# Side-chain changes in a nanobody against a DUF3077 protein

The target was a DUF3077 domain-containing protein from Pseudomonas.

Target sequence: MNNHDKAVHMIETEIATIPTTQFPVMAGSVCRMAVFLAHRLDAIVSTERDEYLKRIRALEMTRYVELLKGEAA

Starting nanobody, numbered sequentially along the chain: EVQLVESGGGLVQPGRSLTLSCAASGFTFRVWVMGWYRQAPGKQRELVAAISHLGTKYADSVKGRFTISRDNAKNSIYLQMNSLRPEDTALYYCARLLLFGTPDGADYWGQGTQVTVSS

Co-folded model of the target and the binder:
């Protein structure tokens, strides 16, 4: 598995934690760190980085609002 | 602008096969989870299949009959539908998903392609 595939796998694994976390801002920050690290190591390109950041922001906000409304444990 | 354009729908007899295609544009395709949803008349839209780097996921009602695939070079996903049944009749939507496998995780849908399975 090349470095790009390894980076994508790690990023997706961290993203998958967001929907069930009790700490969405922290989970989002972990995801963003993984994305920035992958980019600094040249494992992903800047367009991929920017798209991951959009995805992470949307998931974090969705989970944050869900917890504010008491819709999930 | 994100665009998802479905094609390949039609009228087919029970037991036959059909392949749906979705061409995507306006975003970095390989970064996103992609999927197929369907909506039969009078029913809620349901996730049929999703595909990401981590793998694929299928609704229980289509497992073993439908196969999702993607071609990142063509910015496209496909749905191979085998052993079609009348209950597969629906408007099928290509979708971009925020999350792998969740029913309500899509942030963009196409206009849909109709699949009708009837004698």
């Amino acid at each position: 598995m090349n470095n790009h595939d390894k980076a994508v796998h790690m990023i997706e694994t961290e993203i998958a934690t967001i929907p069930t976390t009790q700490f969405p801002v922290m989970a989002g920050s972990v995801c963003r760190m993984a994305v920035f690290l992958a980019h600094r190591l040249d494992a992903i390109v800047s367009t991929e980085r920017d798209e991951y950041l959009k995805r992470i922001r949307a998931l974090e906000m969705t989970r944050y609002v869900e917890l504010l409304k008491g819709e999930a444990a | 602008e994100v665009q998802l354009v479905e094609s390949g729908g039609g009228l087919v007899q029970p037991g036959r096969s059909l392949t749906l295609s979705c061409a995507a544009s306006g975003f970095t395709f390989r970064v996103w989870v992609m999927g197929w949803y369907r909506q039969a008349p009078g029913k809620q839209r349901e996730l049929v299949a999703a595909i990401s780097h981590l793998g694929t996921k299928y609704a229980d009602s289509v497992k073993g009959r439908f196969t999702i695939s993607r071609d990142n070079a063509k910015n496209s996903i496909y749905l191979q539908m085998n052993s079609l049944r009348p209950e597969d009749t629906a408007l099928y939507y290509c979708a971009r998903l925020l999350l792998f496998g969740t029913p309500d995780g899509a942030d963009y849908w196409g206009q849909g392609t109709q699949v009708t399975v009837s004698s």

All structures and binding effects described here came from computation rather than measurement.

## Contacts from the three binding loops

The first trial changed Leu98 to Phe in the binder's CDR3 loop, and predicted affinity fell below that of the starting design. Leucine had rested against target Ala58 and Leu59, with a backbone hydrogen bond to Arg55. The variant could not be placed reliably, perhaps because the ring was too bulky. The starting design remained the baseline, the best design so far.

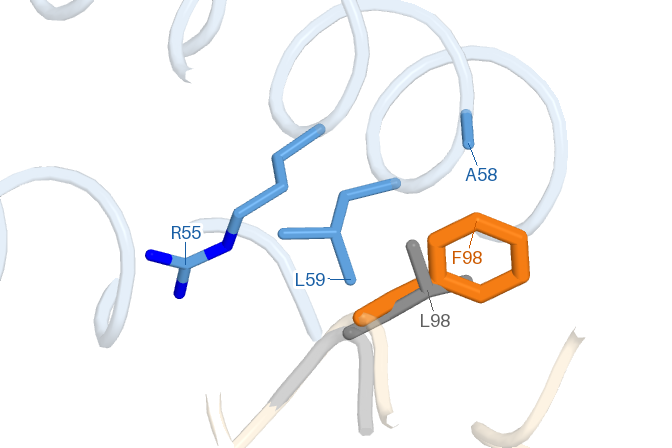
Leu98 to Phe, with the old side chain in gray, the new one in orange, and target Arg55, Ala58 and Leu59 in blue. The close-ups each come from a single predicted structure, whose polar contacts are dashed; the description keeps to bonds found in a majority of the models.

After Leu54 to Lys in CDR2, predicted binding was about the same, and the baseline stood. Leucine had touched target His9 and Glu12, whereas lysine found no lasting partner despite the nearby negative charge. The leucine contacts had apparently contributed little.

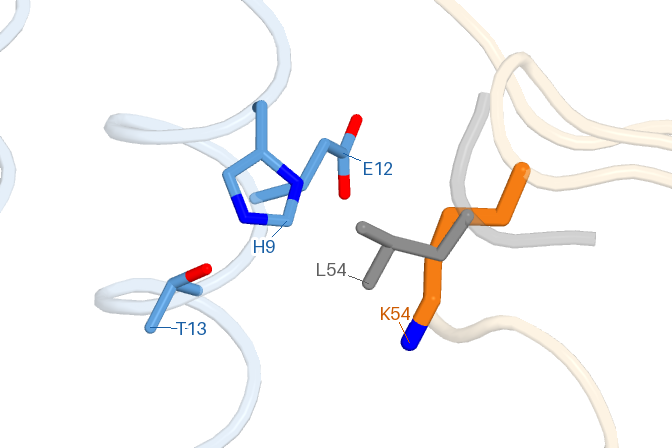
Leu54 to Lys beside target His9, Glu12 and Thr13.

Next came Thr28 to Arg in CDR1. Computed affinity worsened, so threonine stayed. It had lain against target Glu51 and made a backbone hydrogen bond to it. Arginine can pair with glutamate, but no dependable bound structure emerged to explain the loss.

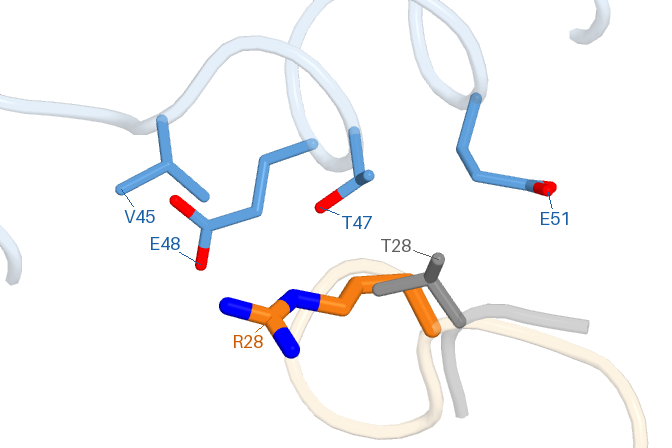
Thr28 to Arg near target Thr47, Glu48 and Glu51.

With Leu99 to Asp in CDR3, the binder was predicted to hold far more tightly, and it became the baseline. Leucine had contacted only Pro19, in a target loop; aspartate touched both Pro19 and target Leu59. That hardly explained so large a gain, though a carboxylate may have suited the neighborhood of the target's positively charged Arg55.

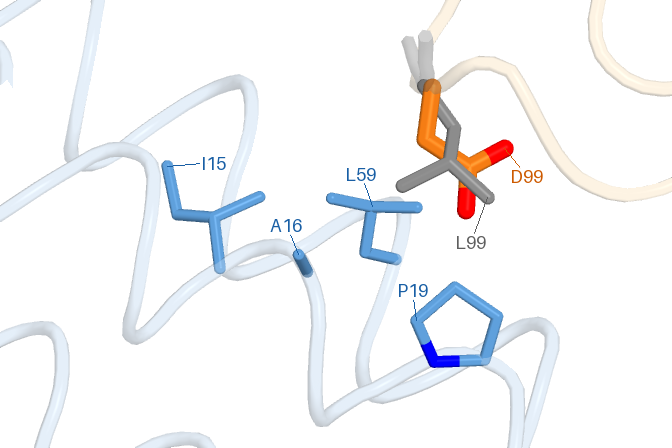
Leu99 to Asp among target Ile15, Ala16, Pro19 and Leu59.

## Around target His9 and Glu51

Changing binder Leu54 to Phe produced tighter modelled binding and was carried forward. The ring lay against target Glu12, without leucine's contact to His9. Meanwhile, binder His53 gained a hydrogen bond to target His9 and a contact with Glu12, suggesting that phenylalanine helped partly by positioning its neighbor.

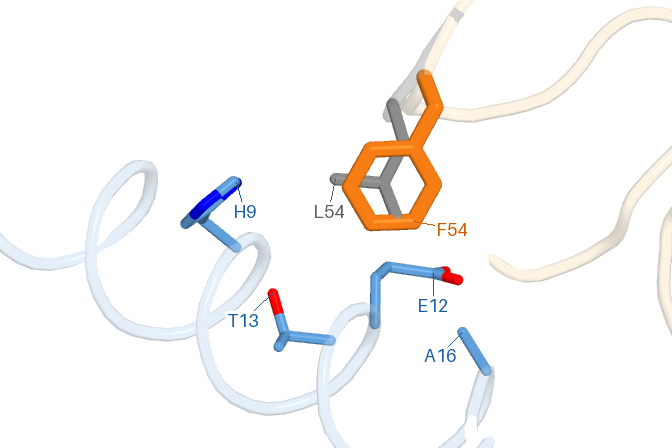
Leu54 to Phe alongside target His9, Glu12, Thr13 and Ala16.

Phe27 to His, in CDR1, left predicted affinity far below the baseline and was dropped. Phenylalanine had only grazed target Glu51, and the variant had no reliable placement, so direct contacts offered little explanation. A hydrophobic ring here often supports the shape of CDR1, which the more polar histidine may have disturbed.

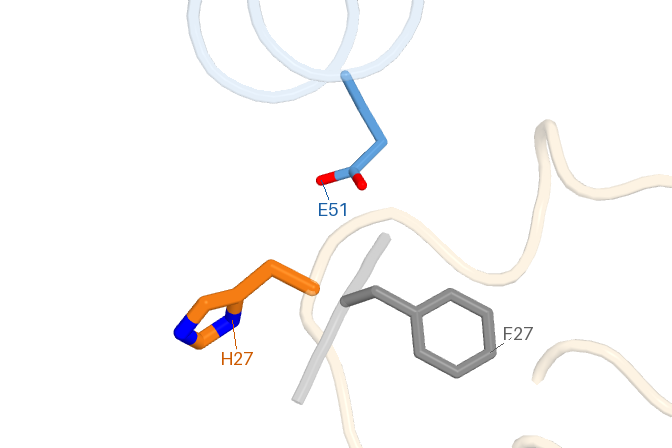
Phe27 to His, laid onto the baseline's pose, near target Glu51.

After binder Phe54 to Ser, predicted binding was reduced, and phenylalanine stayed. The small polar side chain gave up the contact with target Glu12 and formed no stable replacement. Binder His53 also lost its packing and hydrogen bond with target His9, consistent with a supporting role for the ring.

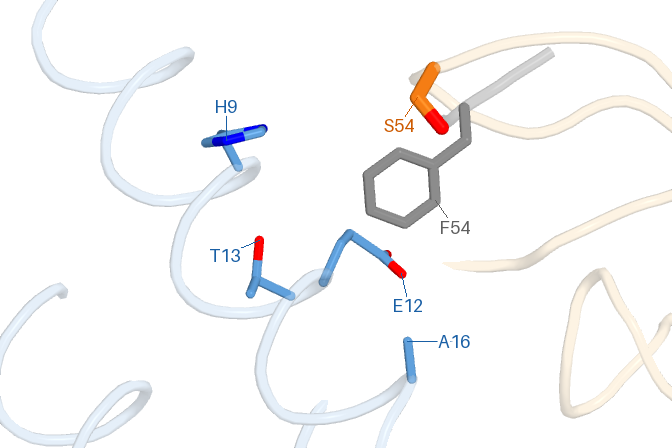
Phe54 to Ser facing target His9 and Glu12.

The next trial took Val31 to Trp in CDR1. Computed affinity worsened greatly, and the change was discarded. Valine had nestled among target Glu48, Glu51 and Tyr52, with a backbone hydrogen bond to Arg55. Tryptophan yielded no trustworthy arrangement, plausibly because its double ring overfilled that space.

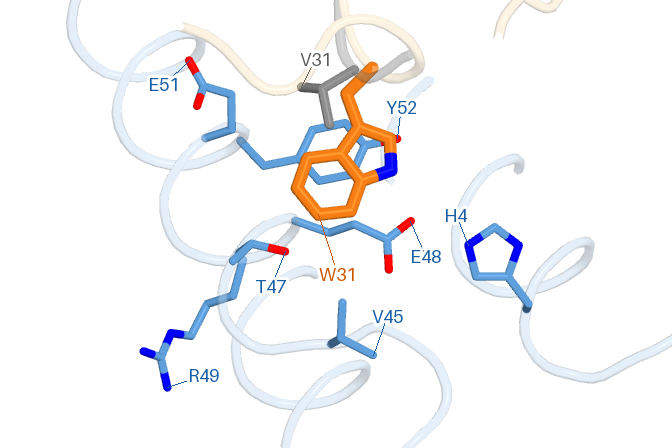
Val31 to Trp, laid onto the baseline's pose, among target Glu48, Glu51 and Tyr52.

## Target Pro19 and the helix bearing Arg55

With Thr102 to Val in CDR3, binding was expected to be tighter, and this design became the baseline. Threonine had only brushed target Pro19 and Leu59. Valine, which has a methyl in place of the hydroxyl, settled against Pro19, probably a better match for that nonpolar ring. The gain came even though binder Thr28 lost its backbone hydrogen bond to target Glu51, and binder Asp99 left target Pro19 and sat near the similarly charged Glu12.

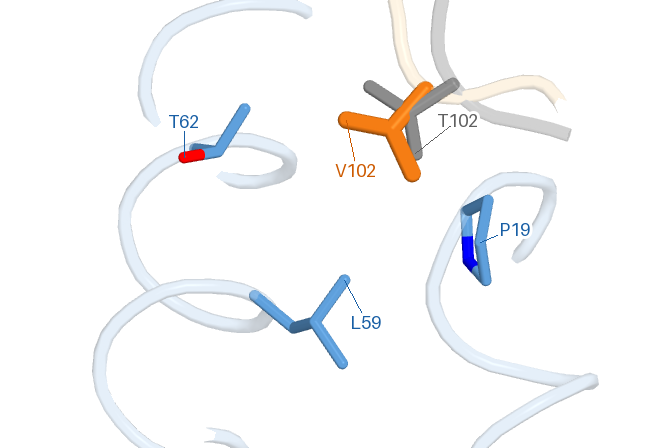
Thr102 to Val beside target Pro19, Leu59 and Thr62.

Binder Thr28 to Arg, tried on this newer baseline, again produced weaker predicted binding and was not kept. Threonine had simply touched target Glu51; arginine contacted Thr47, Glu48 and Glu51, with a hydrogen bond to Thr47 and a backbone one to Glu51. However, binder Arg96 lost its salt bridge to target Glu51, while binder Trp32 and Phe54 lost packing against target Glu51 and His9, respectively. These losses seemingly outweighed the local gains.

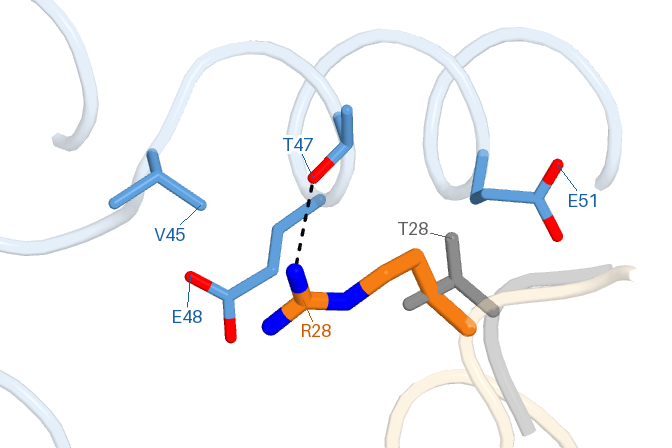
Thr28 to Arg with target Val45, Thr47, Glu48 and Glu51.

Binder Val31 to Ala left modelled affinity greatly diminished, so valine stayed. Alanine preserved the contact with target Tyr52 and the backbone bond to Arg55 but no longer reached Glu48 or Glu51. Target Glu51 regained its backbone bond with binder Thr28 and lost its salt bridge with binder Arg96. Alanine probably left the site underfilled.

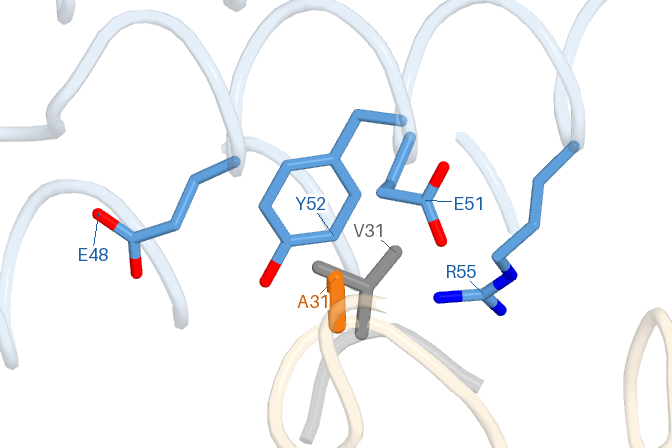
Val31 to Ala among target Glu48, Glu51, Tyr52 and Arg55.

After binder Leu98 to Ile, predicted binding dropped sharply, and the baseline held. Isoleucine still touched target Ala58 and Leu59 but lacked the backbone hydrogen bond to Arg55. The binder's Arg96 salt bridge and its Phe54 contact with target His9 also disappeared. Restoring binder Thr28's backbone bond and separating binder Asp99 from target Glu12 did not compensate. Branching closer to the backbone may have shifted the loop; together with the phenylalanine result, this suggested that shape mattered beyond hydrophobicity.

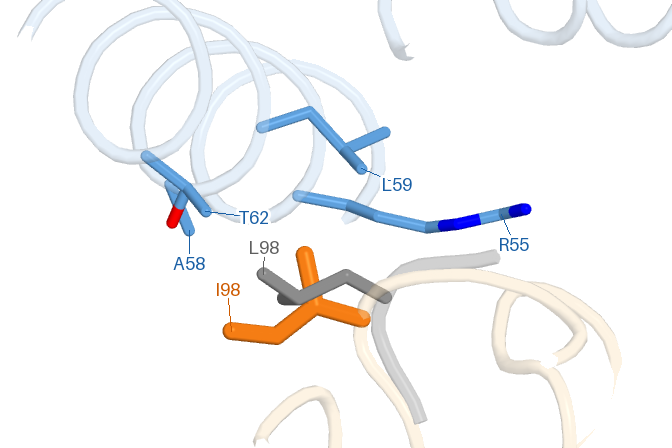
Leu98 to Ile against target Arg55, Ala58, Leu59 and Thr62.

Then came Trp32 to Asn in CDR1. Computed affinity was far worse, and tryptophan remained. It had hydrogen-bonded to target Glu51 while lying across Glu51, Lys54 and Arg55. The variant could not be positioned with confidence. Asparagine can also donate a hydrogen bond, but presumably lacked the reach and broad surface to cover those long side chains.

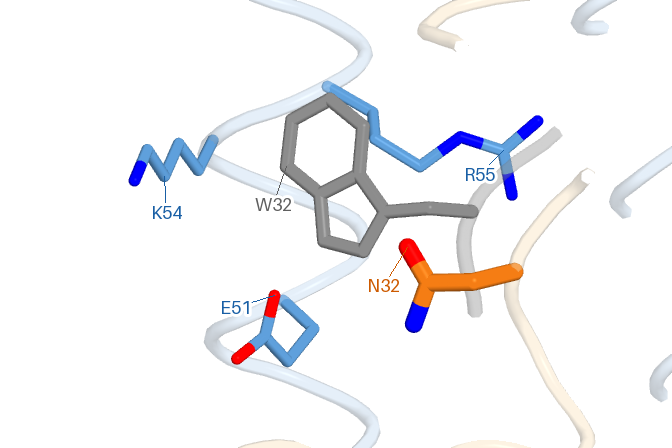
Trp32 to Asn near target Glu51, Lys54 and Arg55.

## Across the target's two helical stretches

With binder Phe54 to Tyr, binding was predicted to be looser than the baseline, and the change was set aside. Tyrosine kept the ring's contacts with target His9 and Glu12 and added a hydrogen bond to His9. Binder His53, however, lost both its bond and its packing there. The added hydroxyl may have competed for the same partner.

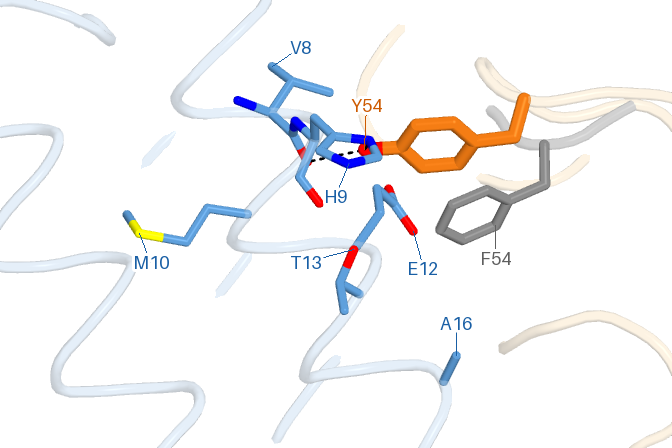
Phe54 to Tyr beside target Val8, His9 and Glu12.

Changing binder Asp99 to Met produced far weaker modelled binding, so aspartate stayed. In this baseline it formed a salt bridge with target Arg55, despite lying near Glu12. Methionine instead leaned on target Ile15 and Ala16. Binder Trp32 lost packing against target Glu51 and Lys54, and binder Arg96 lost its salt bridge, although Thr28 recovered its backbone bond. Since leucine had also fared far worse than aspartate, charge seemed more valuable here than hydrophobic contact.

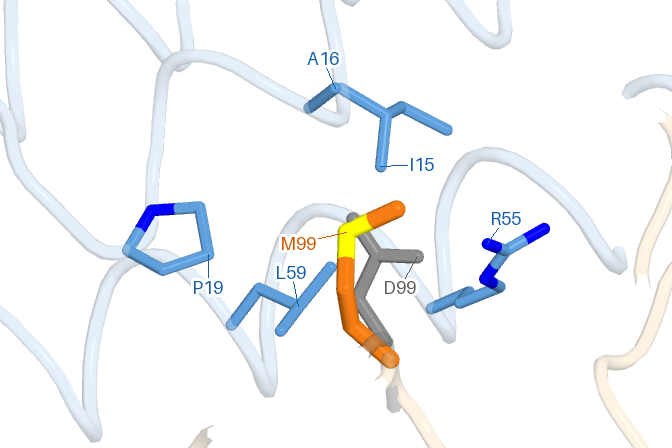
Asp99 to Met among target Ile15, Ala16, Pro19 and Arg55.

Binder Val31 to Asn put predicted affinity far below the baseline and was not adopted. Asparagine retained the contact with target Tyr52 and the backbone bond to Arg55, but traded packing against Glu48 and Glu51 for a hydrogen bond to Glu48. Binder Thr28 shifted its packing to target Glu48 and gained hydrogen bonds to Glu51, while the binder lost its Arg96 salt bridge and its Trp32 contact with target Lys54. New polar bonds apparently could not replace valine's close fit.

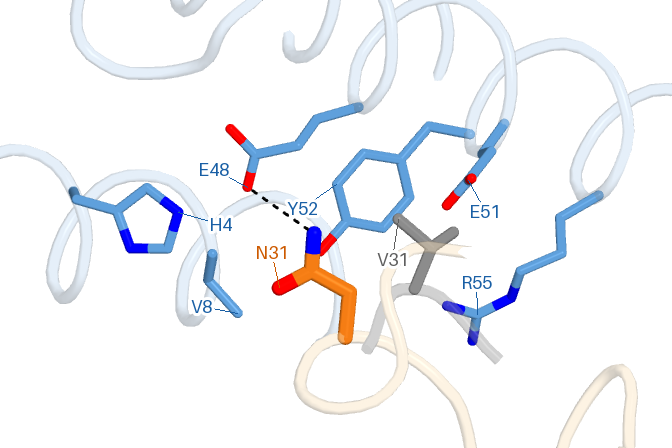
Val31 to Asn amid target Glu48, Glu51, Tyr52 and Arg55.

## The interface as a whole

The best design combined Leu54 to Phe, Leu99 to Asp and Thr102 to Val. It had a confidently modelled interface and was predicted to bind far better than the start.

Final sequence: EVQLVESGGGLVQPGRSLTLSCAASGFTFRVWVMGWYRQAPGKQRELVAAISHFGTKYADSVKGRFTISRDNAKNSIYLQMNSLRPEDTALYYCARLLDFGVPDGADYWGQGTQVTVSS

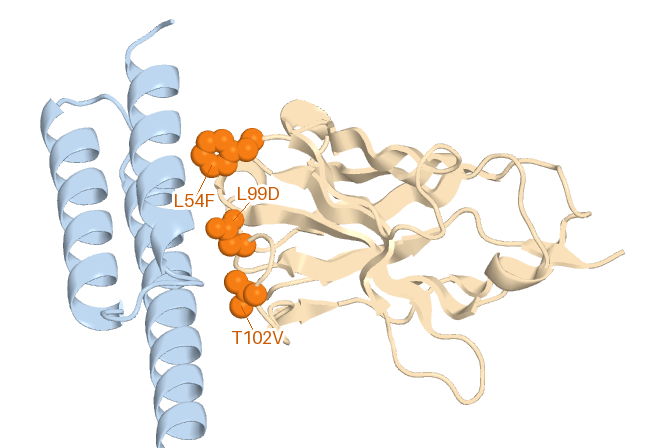
The final complex, with the target in pale blue, the binder in pale orange and the side chains that differ from the start as orange spheres.

Along the target helix from Glu48 to Leu59, the predictions favored a binder with compact, nonpolar Val31, a broad hydrogen-bonding ring at Trp32, and leucine's particular shape at position 98. They also favored complementary charges: binder Arg96 opposite target Glu51, and binder Asp99 opposite target Arg55. Elsewhere, binder His53 and Phe54 together suited target His9 and Glu12, and nonpolar binder Val102 suited target Pro19.

In the binder, the predictions disfavored histidine at 27, arginine at 28, larger, smaller or polar replacements at 31, asparagine at 32, serine or tyrosine at 54, phenylalanine or isoleucine at 98, and hydrophobic side chains at 99. Extra hydrogen bonds brought no predicted benefit when they came at the cost of the binder's Arg96 salt bridge or its His53 bond to target His9.